# Interface mutations in an antibody Fv against a DUF3253 protein

The target is the DUF3253 domain-containing protein from Fulvivirga sedimenti.

Target sequence: MIAADQIKSAILAMGKRKGLNSPFPLSDVAKELDPVNWEELMEPVNLVAEVLIMQGYIKKEGDFIALMVGKEKYP

Starting Fv, numbered sequentially along each chain: VH: EVKLVESGGGLGQPGGSLRLSCATSGFKFSLYVLNWARQPPGKALEWLGFIFDLLGDSTTEYSASVKGRFTISRDNSQGILYLQMNTLRAEDSATYYCARISSLRFDYWGQGTSVTVSS VL: DVLMTQTPLSLPVSLGDQASISCRFSQSPEDDGFNDYREWYLQKSGQSPKLLIYKISNRASGVPDRFSGSGSGTDFTLKISRVEAEDLGVYYCFQRYRAQFTFGGGTKLEIK

Structure prediction before any mutation:
Amino acid sequence: MIAADQIKSAILAMGKRKGLNSPFPLSDVAKELDPVNWEELMEPVNLVAEVLIMQGYIKKEGDFIALMVGKEKYP
Amino acid sequence: EVKLVESGGGLGQPGGSLRLSCATSGFKFSLYVLNWARQPPGKALEWLGFIFDLLGDSTTEYSASVKGRFTISRDNSQGILYLQMNTLRAEDSATYYCARISSLRFDYWGQGTSVTVSS
Amino acid sequence: DVLMTQTPLSLPVSLGDQASISCRFSQSPEDDGFNDYREWYLQKSGQSPKLLIYKISNRASGVPDRFSGSGSGTDFTLKISRVEAEDLGVYYCFQRYRAQFTFGGGTKLEIK
């Protein structure tokens, strides 16, 4: 069972690697965390992503996300 | 049936404390972002903060108006959301609502509990 | 911080009238088209708020098609094509920008 903090870290790390102008789907995060059972991770990944959006760390349009401006240096 | 019921409102003193509760039922409490908002008499709604707790990891955010004075917490085993209000001020007088977020939208609200802080 | 102005504060109507309610920000909080969480809520007397419109123009489940939302730039608008008695109450616009959750000041839709 993957902890919410691991999911948060994976989303933010992928955003840092991609940069502000390279949006990515949340399924890429799920696949990185568990390539075999990633579909089962989509619900918790989406929930953690929603919290990160509410906190202002990431932005979402449709199925794609990216870091918010000024969050490229998330610890 | 999704249900949220606030309680614990009443009369408070400036500088004092109150603790509000929100009893929930009809949904898996741990899977949702839970929020507090308030509405002073005859005035607009104001969001106060949220809590999200997944597998022991807890995340909170607060509005600037209450940060440092109010604390949101939850008891996942009982499905209860709490608001601890410290350092009460007259401007904290309002009806307090708990609300659930699903898909980044408030979809269910409680009926509210009234707080009056005497001046 | 984003300041939100909702107009009008009171909107007296006759049943069957068209109604229009507007919200304006001091500046656009969305720089690139992501995170557009402009919403409308209705609070009927003695009730909790209920979602009507999300992402500017999408009707929530069960909301009649006489409700429509639109917006661009710093403005967004709710329109009711034919007001019915069940539509009376206080309308709130809402926006989230980063960790800032802001309701508008409200518009009371009431009978003349």
């Amino acid at each position: 069972m993957i902890a919410a903090d691991q999911i948060k870290s994976a989303i933010l790390a992928m955003g840092k690697r991609k940069g502000l102008n390279s949006p990515f789907p949340l399924s890429d995060v799920a696949k990185e965390l568990d390539p075999v059972n990633w579909e089962e991770l989509m619900e918790p990944v989406n929930l953690v992503a929603e919290v990160l959006i509410m906190q202002g760390y990431i932005k979402k349009e449709g199925d794609f996300i990216a870091l918010m401006v000024g969050k490229e240096k998330y610890p | 049936e999704v249900k949220l019921v606030e309680s614990g409102g009443g009369l408070g003193q400036p500088g004092g404390s109150l603790r509000l509760s929100c009893a929930t039922s009809g949904f898996k409490f741990s899977l949702y972002v839970l929020n507090w908002a308030r509405q002073p008499p005859g005035k607009a709604l104001e969001w106060l903060g949220f809590i999200f707790d997944l597998l022991g990891d807890s995340t909170t955010e607060y509005s600037a108006s209450v940060k440092g004075r109010f604390t949101i917490s939850r008891d996942n085993s009982q499905g209860i959301l709490y608001l601890q209000m410290n350092t009460l001020r007259a401007e904290d007088s309002a009806t307090y609502y708990c609300a659930r977020i699903s898909s980044l939208r408030f979809d269910y609200w409680g009926q509210g509990t009234s707080v009056t802080v005497s001046s | 911080d984003v300041l939100m102005t909702q107009t009008p504060l009171s909107l007296p109507v006759s049943l069957g009238d068209q109604a229009s309610i507007s919200c304006r920000f001091s500046q656009s909080p969305e720089d690139d088209g992501f995170n557009d969480y402009r919403e409308w809520y209705l609070q009927k007397s003695g009730q909790s708020p209920k979602l009507l419109i999300y992402k500017i123009s999408n009707r929530a489940s069960g909301v009649p098609d006489r409700f429509s939302g639109s917006g661009s730039g710093t403005d967004f608008t709710l329109k009711i094509s034919r007001v019915e008695a069940e539509d009376l109450g206080v309308y709130y616009c809402f926006q989230r920008y980063r960790a800032q959750f802001t309701f508008g000041g409200g518009t009371k839709l009431e009978i003349k």

All structures and effects described here come from computational predictions of the interface, not from measurement.

## 1. Light G33D/F34G

In light CDR-L1, Gly33 grazes target Glu61, and Phe34 rests against target Pro23, Lys59, Lys60 and Glu61. The predicted effect of G33D/F34G is negative, so the starting design remains the reference. The variant has no reliable modelled pose. Removing the ring plausibly costs buried surface, but the added charge could also contribute.

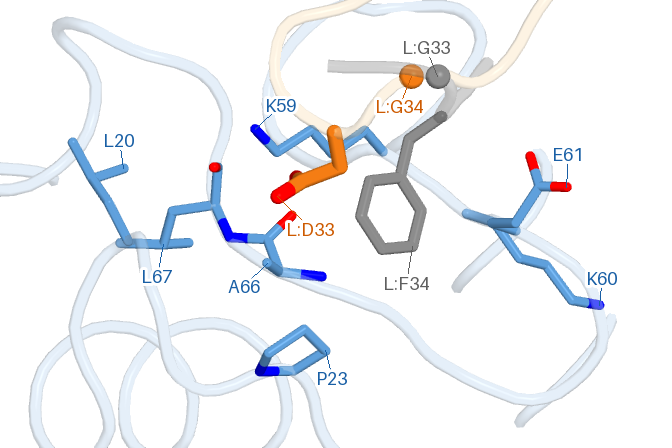
Light G33D/F34G laid onto the reference pose near target Pro23 and Lys59 to Glu61, with old side chains gray, new ones orange and target residues blue. Only one of the repeated predictions is pictured each time, with dashes for its possible hydrogen bonds; the text goes by what most predictions agree on, which may be fewer bonds.

## 2. Heavy F50D/F52L

Both mutations replace rings in heavy CDR-H2: Phe50 contacts target Val51 and Met54, and Phe52 contacts target Leu47 and Val51. Predicted affinity falls, and the pair is dropped. No dependable pose emerges. A carboxylate is costly to bury against such nonpolar residues, which makes F50D the likelier cause, although it is not tested alone.

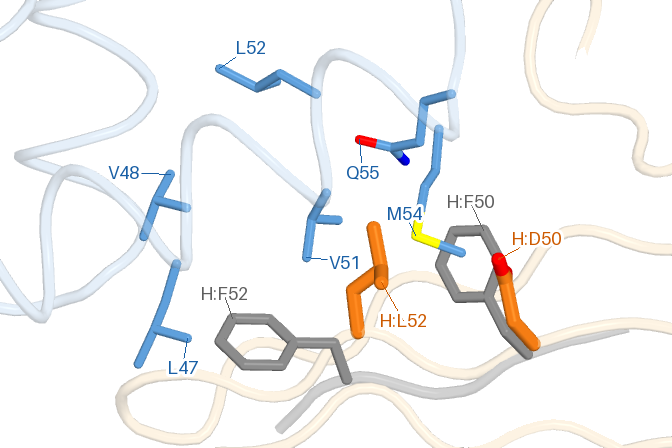
Heavy F50D/F52L laid onto the reference pose beside target Leu47, Val51 and Met54.

## 3. Heavy L104I

Heavy Leu104 in CDR-H3 lies against target Glu50, Ile53 and Met54. With isoleucine in its place, predicted affinity falls sharply, and the reference stands. The complex cannot be modelled with confidence. Since the two residues match in size and are both hydrophobic, shape probably matters: isoleucine branches closer to the backbone and may fit poorly.

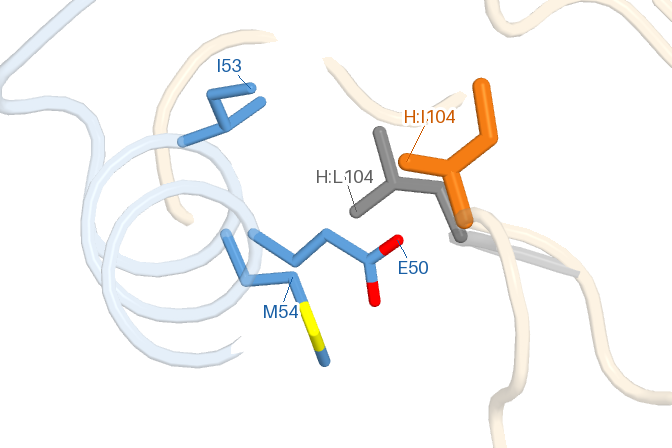
Heavy L104I laid onto the reference pose beside target Glu50, Ile53 and Met54.

## 4. Light R96M

Light Arg96 in CDR-L3 touches target Ile53 and Met54 and hydrogen bonds to the Ile53 backbone. The predicted effect of R96M is positive, and this variant becomes the reference.

Methionine gives up the hydrogen bond but still touches both residues. Elsewhere, light Arg98 loses target Gly56, and heavy Asp57 comes near the like charge of target Asp5. A flexible, uncharged side chain probably suits this hydrophobic patch because it avoids the cost of stripping water from arginine.

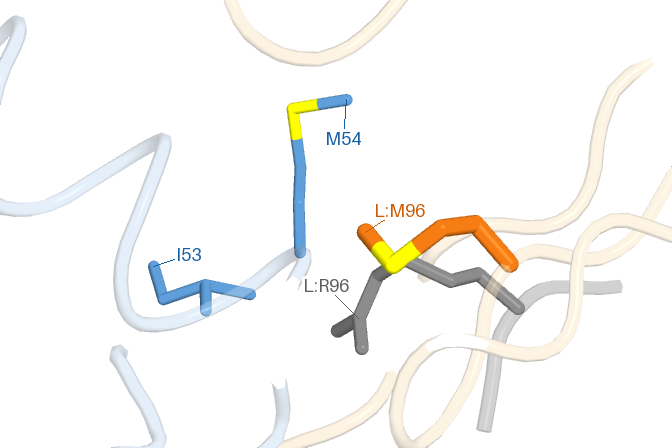
Light R96M with target Ile53 and Met54.

## 5. Heavy L55I

Heavy Leu55 in CDR-H2 contacts target Met1. L55I leaves predicted affinity about the same and is not adopted. Isoleucine retains that contact and forms a backbone-to-backbone hydrogen bond with target Ala4, while heavy Asp57 leaves target Asp5 for a salt bridge with target Lys8. Branching seems less important here than at heavy position 104, and the new contacts bring no evident net benefit.

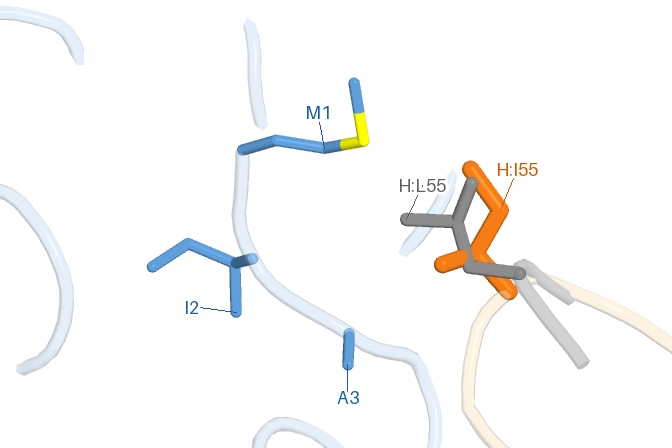
Heavy L55I with target Met1, Ile2 and Ala3.

## 6. Heavy I101Y / light F34Y

Tyrosine replaces both heavy Ile101, a CDR-H3 residue touching target Met54, and light Phe34, which lies along target Lys59 to Glu61. The predicted effect is negative, and neither mutation is kept.

The pose shifts. Heavy Tyr101 still meets target Met54, but light Tyr34 moves to target Gly56 and Met68, and heavy Phe50 and Phe52 lose target Val51 and Leu47, respectively. Extra bulk at either site may displace the Fv from its hydrophobic contacts.

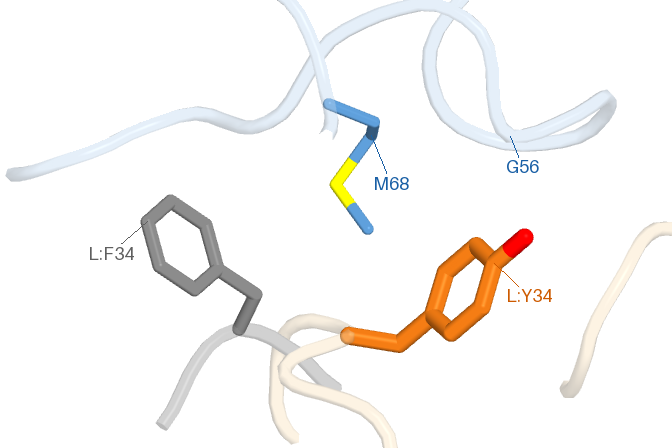
Light F34Y near target Gly56 and Met68, with the reference laid onto the new pose.

## 7. Light A99G

Light Ala99 in CDR-L3 sits against target Gln55. The predicted effect of A99G is neutral, leaving the reference in place. Glycine only skims target Met54, Gln55 and Gly56, so the alanine methyl group appears dispensable.

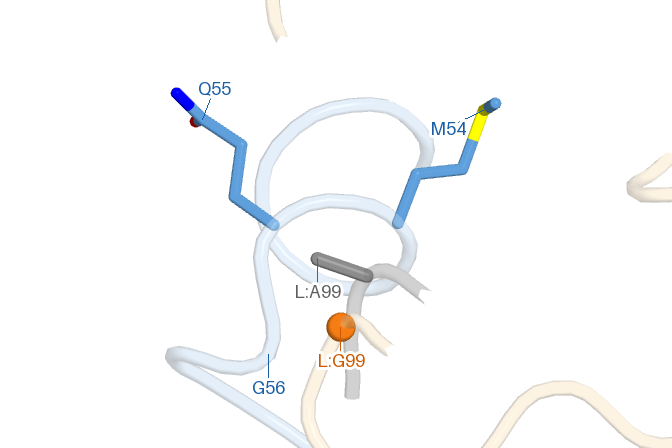
Light A99G with target Met54, Gln55 and Gly56.

## 8. Light A99P/F101K

In light CDR-L3, Ala99 contacts target Gln55, and Phe101 contacts target Met54. A99P/F101K has a strongly negative predicted effect and is discarded.

Light Pro99 makes no stable target contact, while light Lys101 touches target Met54 and hydrogen bonds to its backbone. Other packing is lost, including that of heavy Glu61 with target Gln55 and light Met96 with target Ile53. A charge in the hydrophobic cluster, a loop distorted by proline, or both could be responsible.

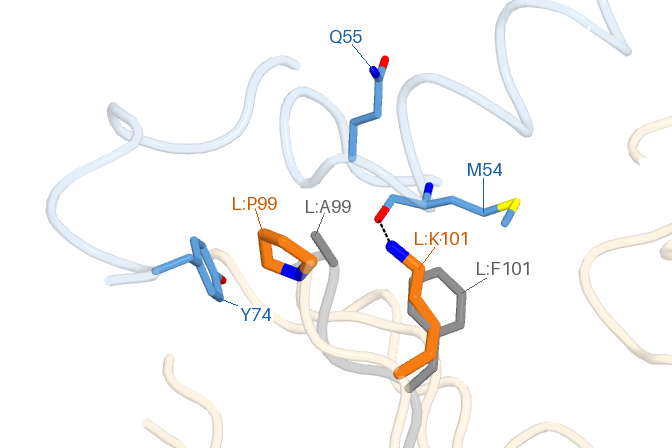
Light A99P/F101K with target Met54, Gln55 and Tyr74.

## 9. Heavy L104V / light A99I

This variant shortens heavy Leu104, which meets target Glu50, Ile53 and Met54, and enlarges light Ala99, beside target Gln55. Predicted affinity falls steeply, and the reference is unchanged. The new pose is too uncertain to interpret. Valine branches near the backbone like the isoleucine of variant 3 and may fit poorly for the same reason, though crowding by light Ile99 is also possible.

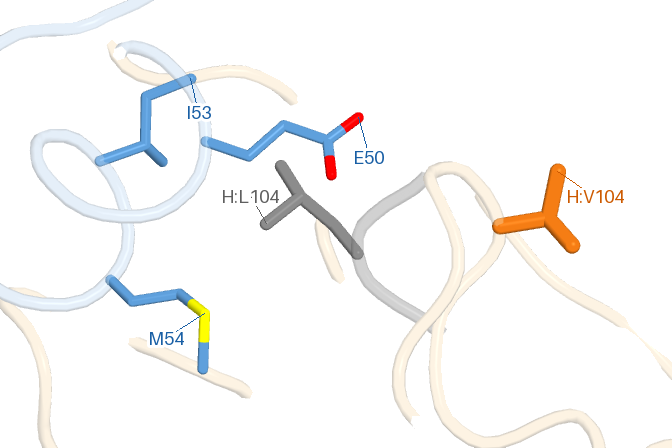
Heavy L104V laid onto the reference pose beside target Glu50, Ile53 and Met54.

## 10. Heavy F52R

Arginine replaces heavy Phe52, whose ring covers target Leu47 and Val51. The predicted effect is large and negative, so the reference keeps phenylalanine. No trustworthy pose is obtained. The likely difficulty is that these two aliphatic residues offer nothing to compensate a buried positive charge.

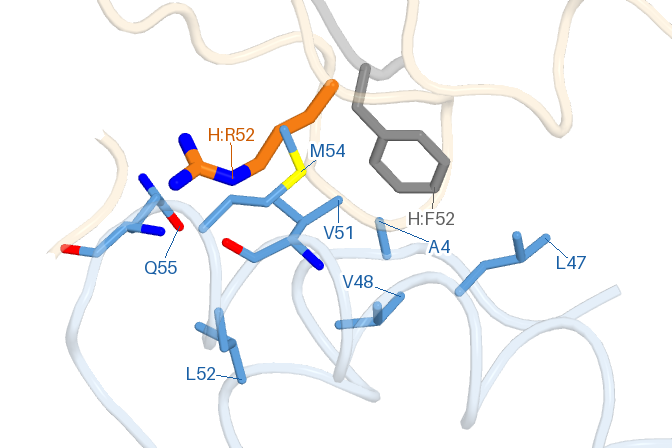
Heavy F52R laid onto the reference pose near target Leu47, Val48 and Val51.

## 11. Heavy F50S / light F34L

Heavy Phe50, against target Val51 and Met54, becomes serine, and light Phe34, along target Lys59 to Glu61, becomes leucine. Predicted affinity falls, and the variant is set aside.

In a shifted pose, heavy Ser50 has no lasting target contact, and light Leu34 touches target Lys59 and Met68. Heavy Phe52 trades target Leu47 for Met54, while heavy Leu54 and Leu55 lose target Ala4 and Met1. Both rings may help seat the Fv, but their contributions cannot be separated.

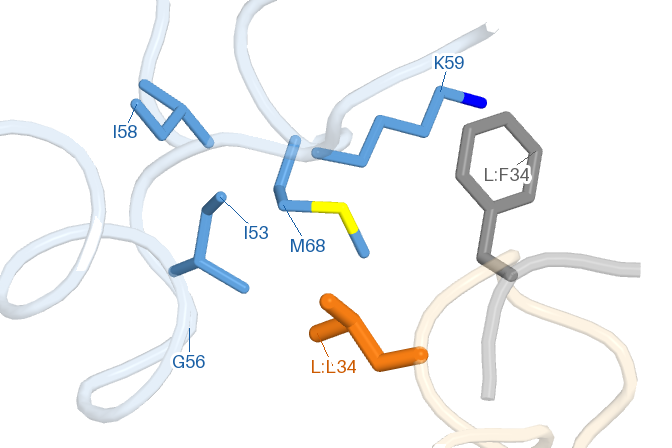
Light F34L near target Lys59 and Met68, with the reference laid onto the new pose.

## 12. Heavy L54F / light A99G

Heavy Leu54 in CDR-H2 contacts only target Ala4, and light Ala99 contacts target Gln55. With phenylalanine and glycine at these respective positions, predicted affinity rises, and both mutations enter the reference.

Heavy Phe54 reaches target Pro44 and Leu47 as well as Ala4, while light Gly99 makes only glancing contact. Light Asp32 gains a salt bridge to target Lys59, and light Met96 loses target Ile53. Because A99G alone is neutral in variant 7, the gain probably comes from the larger ring covering more hydrophobic surface.

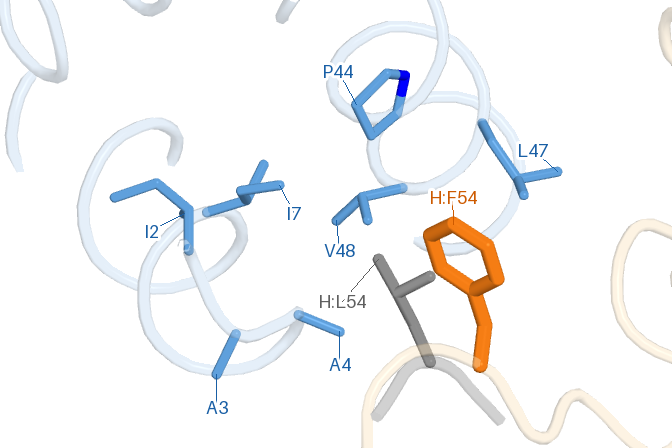
Heavy L54F with target Ala4, Ile7, Pro44, Leu47 and Val48.

## 13. Heavy S103G / light D32T

Heavy Ser103 in CDR-H3 brushes target Glu50, and light Asp32 in CDR-L1 pairs with target Lys59. Predicted affinity holds steady after the two mutations, which are not carried forward. Heavy Gly103 hydrogen bonds to target Glu50 through its backbone, and light Thr32 has no persistent target contact. Either the lost salt bridge is worth little or the new bond offsets it.

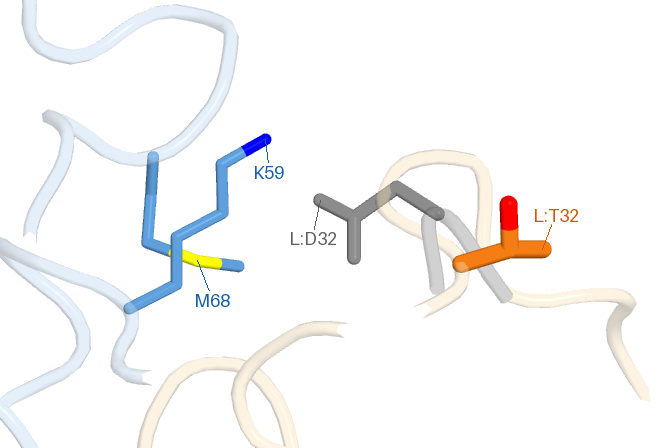
Light D32T with target Lys59 and Met68.

## 14. Heavy L31K/D57S

Heavy Leu31 in CDR-H1 makes marginal contact with target Leu47. Heavy Asp57 in CDR-H2 touches target Ala4 and lies near the negatively charged target Asp5. L31K/D57S has a positive predicted effect and becomes the reference.

Heavy Lys31 forms a salt bridge with target Glu43, heavy Ser57 hydrogen bonds to target Asp5, and heavy Phe54 gains target Val48. Both mutations plausibly complement these acidic residues, one by adding attraction and the other by removing repulsion, but their individual shares are unknown.

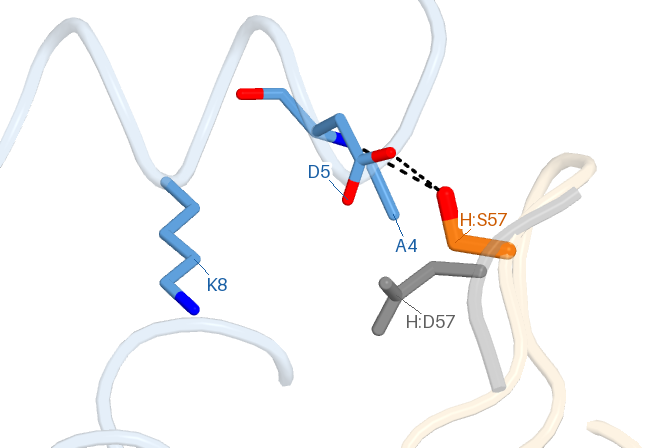
Heavy D57S with target Ala4, Asp5 and Lys8.

## 15. Heavy F52L/F106M

Heavy Phe52 covers target Leu47 and Val51, whereas heavy Phe106 in CDR-H3 has no consistent target contact. F52L/F106M makes essentially no difference to predicted affinity, and the reference is retained. Leucine preserves both contacts, and methionine gains none. Heavy position 52 thus seems to need hydrophobicity more than a ring, which supports F50D as the liability in variant 2, albeit in a different background.

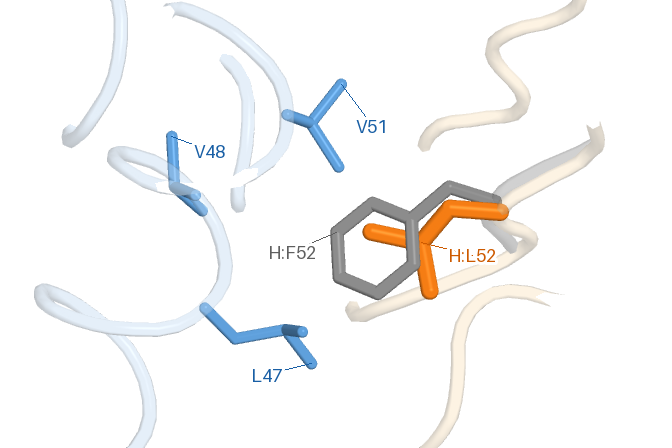
Heavy F52L with target Leu47, Val48 and Val51.

## 16. Heavy L55F/L104R

Heavy Leu55 now touches target Met1, Ala3 and Ala4, with a backbone hydrogen bond to Ala4. Heavy Leu104 still meets target Glu50, Ile53 and Met54. With L55F/L104R, predicted affinity falls by a wide margin, and the pair is rejected.

Heavy Phe55 retains only target Met1. Heavy Arg104 forms a salt bridge with target Glu50, but loses Ile53 and Met54 and approaches the positive target Lys60. Lost packing at either site, perhaps with this repulsion, appears to outweigh the new ion pair.

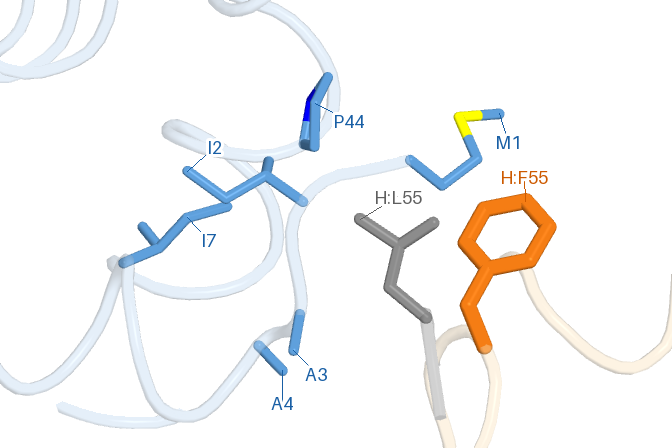
Heavy L55F with target Met1, Ile2, Ala3 and Ala4.

## 17. Heavy F54Y/L104W

Two side chains grow: heavy Phe54, against target Pro44, Leu47 and Val48, and heavy Leu104, against target Glu50, Ile53 and Met54. The predicted effect is negative, so the reference stays.

Heavy Tyr54 contacts target Ala4 and Pro44 but loses Leu47 and Val48, and heavy Trp104 loses target Met54. Heavy Phe52 and Leu55 also shed contacts. The hydroxyl may be ill suited to a nonpolar site, the indole may be too bulky, or both.

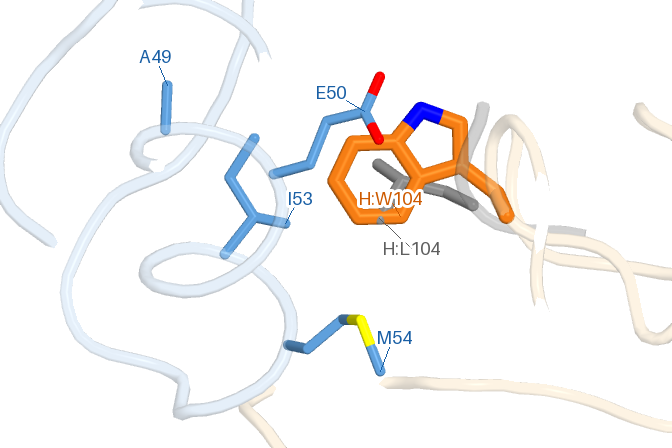
Heavy L104W with target Ala49, Glu50, Ile53 and Met54.

## 18. Heavy I101T/S103N

In heavy CDR-H3, Ile101 contacts target Met54, and Ser103 lies just within reach of target Glu50. The predicted effect of I101T/S103N is neutral, and neither mutation is adopted. Threonine maintains the first contact, and asparagine is as peripheral as serine, suggesting that both positions accept modest changes in size and polarity.

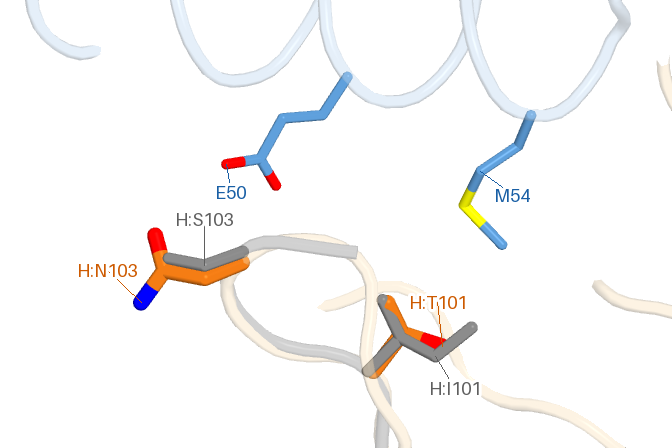
Heavy I101T/S103N with target Glu50 and Met54.

## Final design and target preferences

The best design is variant 14, carrying heavy L31K/L54F/D57S and light R96M/A99G. Its predicted affinity is far above that of the starting Fv, and its interface is modelled with confidence.

Final sequence: VH: EVKLVESGGGLGQPGGSLRLSCATSGFKFSKYVLNWARQPPGKALEWLGFIFDFLGSSTTEYSASVKGRFTISRDNSQGILYLQMNTLRAEDSATYYCARISSLRFDYWGQGTSVTVSS VL: DVLMTQTPLSLPVSLGDQASISCRFSQSPEDDGFNDYREWYLQKSGQSPKLLIYKISNRASGVPDRFSGSGSGTDFTLKISRVEAEDLGVYYCFQMYRGQFTFGGGTKLEIK

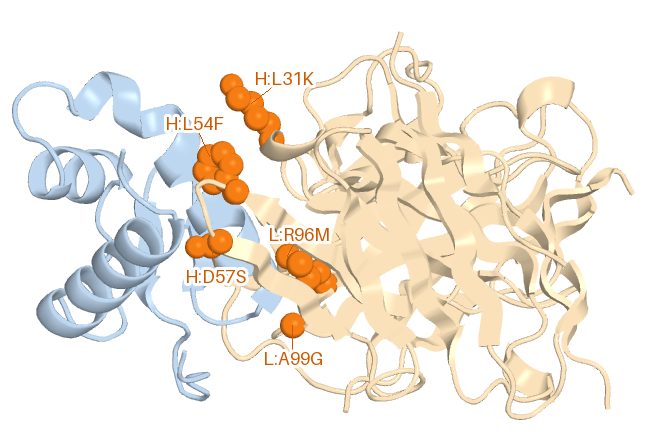
The final complex, with the target pale blue, the Fv pale orange and side chains that differ from the start as orange spheres.

The predictions favor hydrophobic coverage of the target helix bearing Pro44, Leu47, Val48, Val51, Ile53 and Met54. Target Met54 is the hub, surrounded by heavy Val33, Phe50, Ile101 and Leu104 and light Met96 and Phe101. Leucine is preferred at heavy 104, where even isoleucine is strongly disfavored, and methionine is preferred to arginine at light 96. Further along the helix, heavy 54 does best with phenylalanine, and heavy 52 appears to accept phenylalanine or leucine. Either leucine or isoleucine suits heavy 55, at the target's N terminus.

At the edge, the predictions favor heavy Lys31 and Ser57 together, facing target Glu43 and Asp5. Heavy Glu61 and light Arg98 hydrogen bonds to target Gln55 and the Val69 backbone persist from the start, though their value is untested. Alanine or glycine serves at light 99, and heavy 103 appears permissive.

The main change to avoid, by these predictions, is placing a charge against the hydrophobic face, even where it gains a hydrogen bond or salt bridge. Evidence from paired mutations also argues, less directly, against added bulk at heavy 101 or 104 and against replacing heavy Phe50, light Phe34 or light Phe101.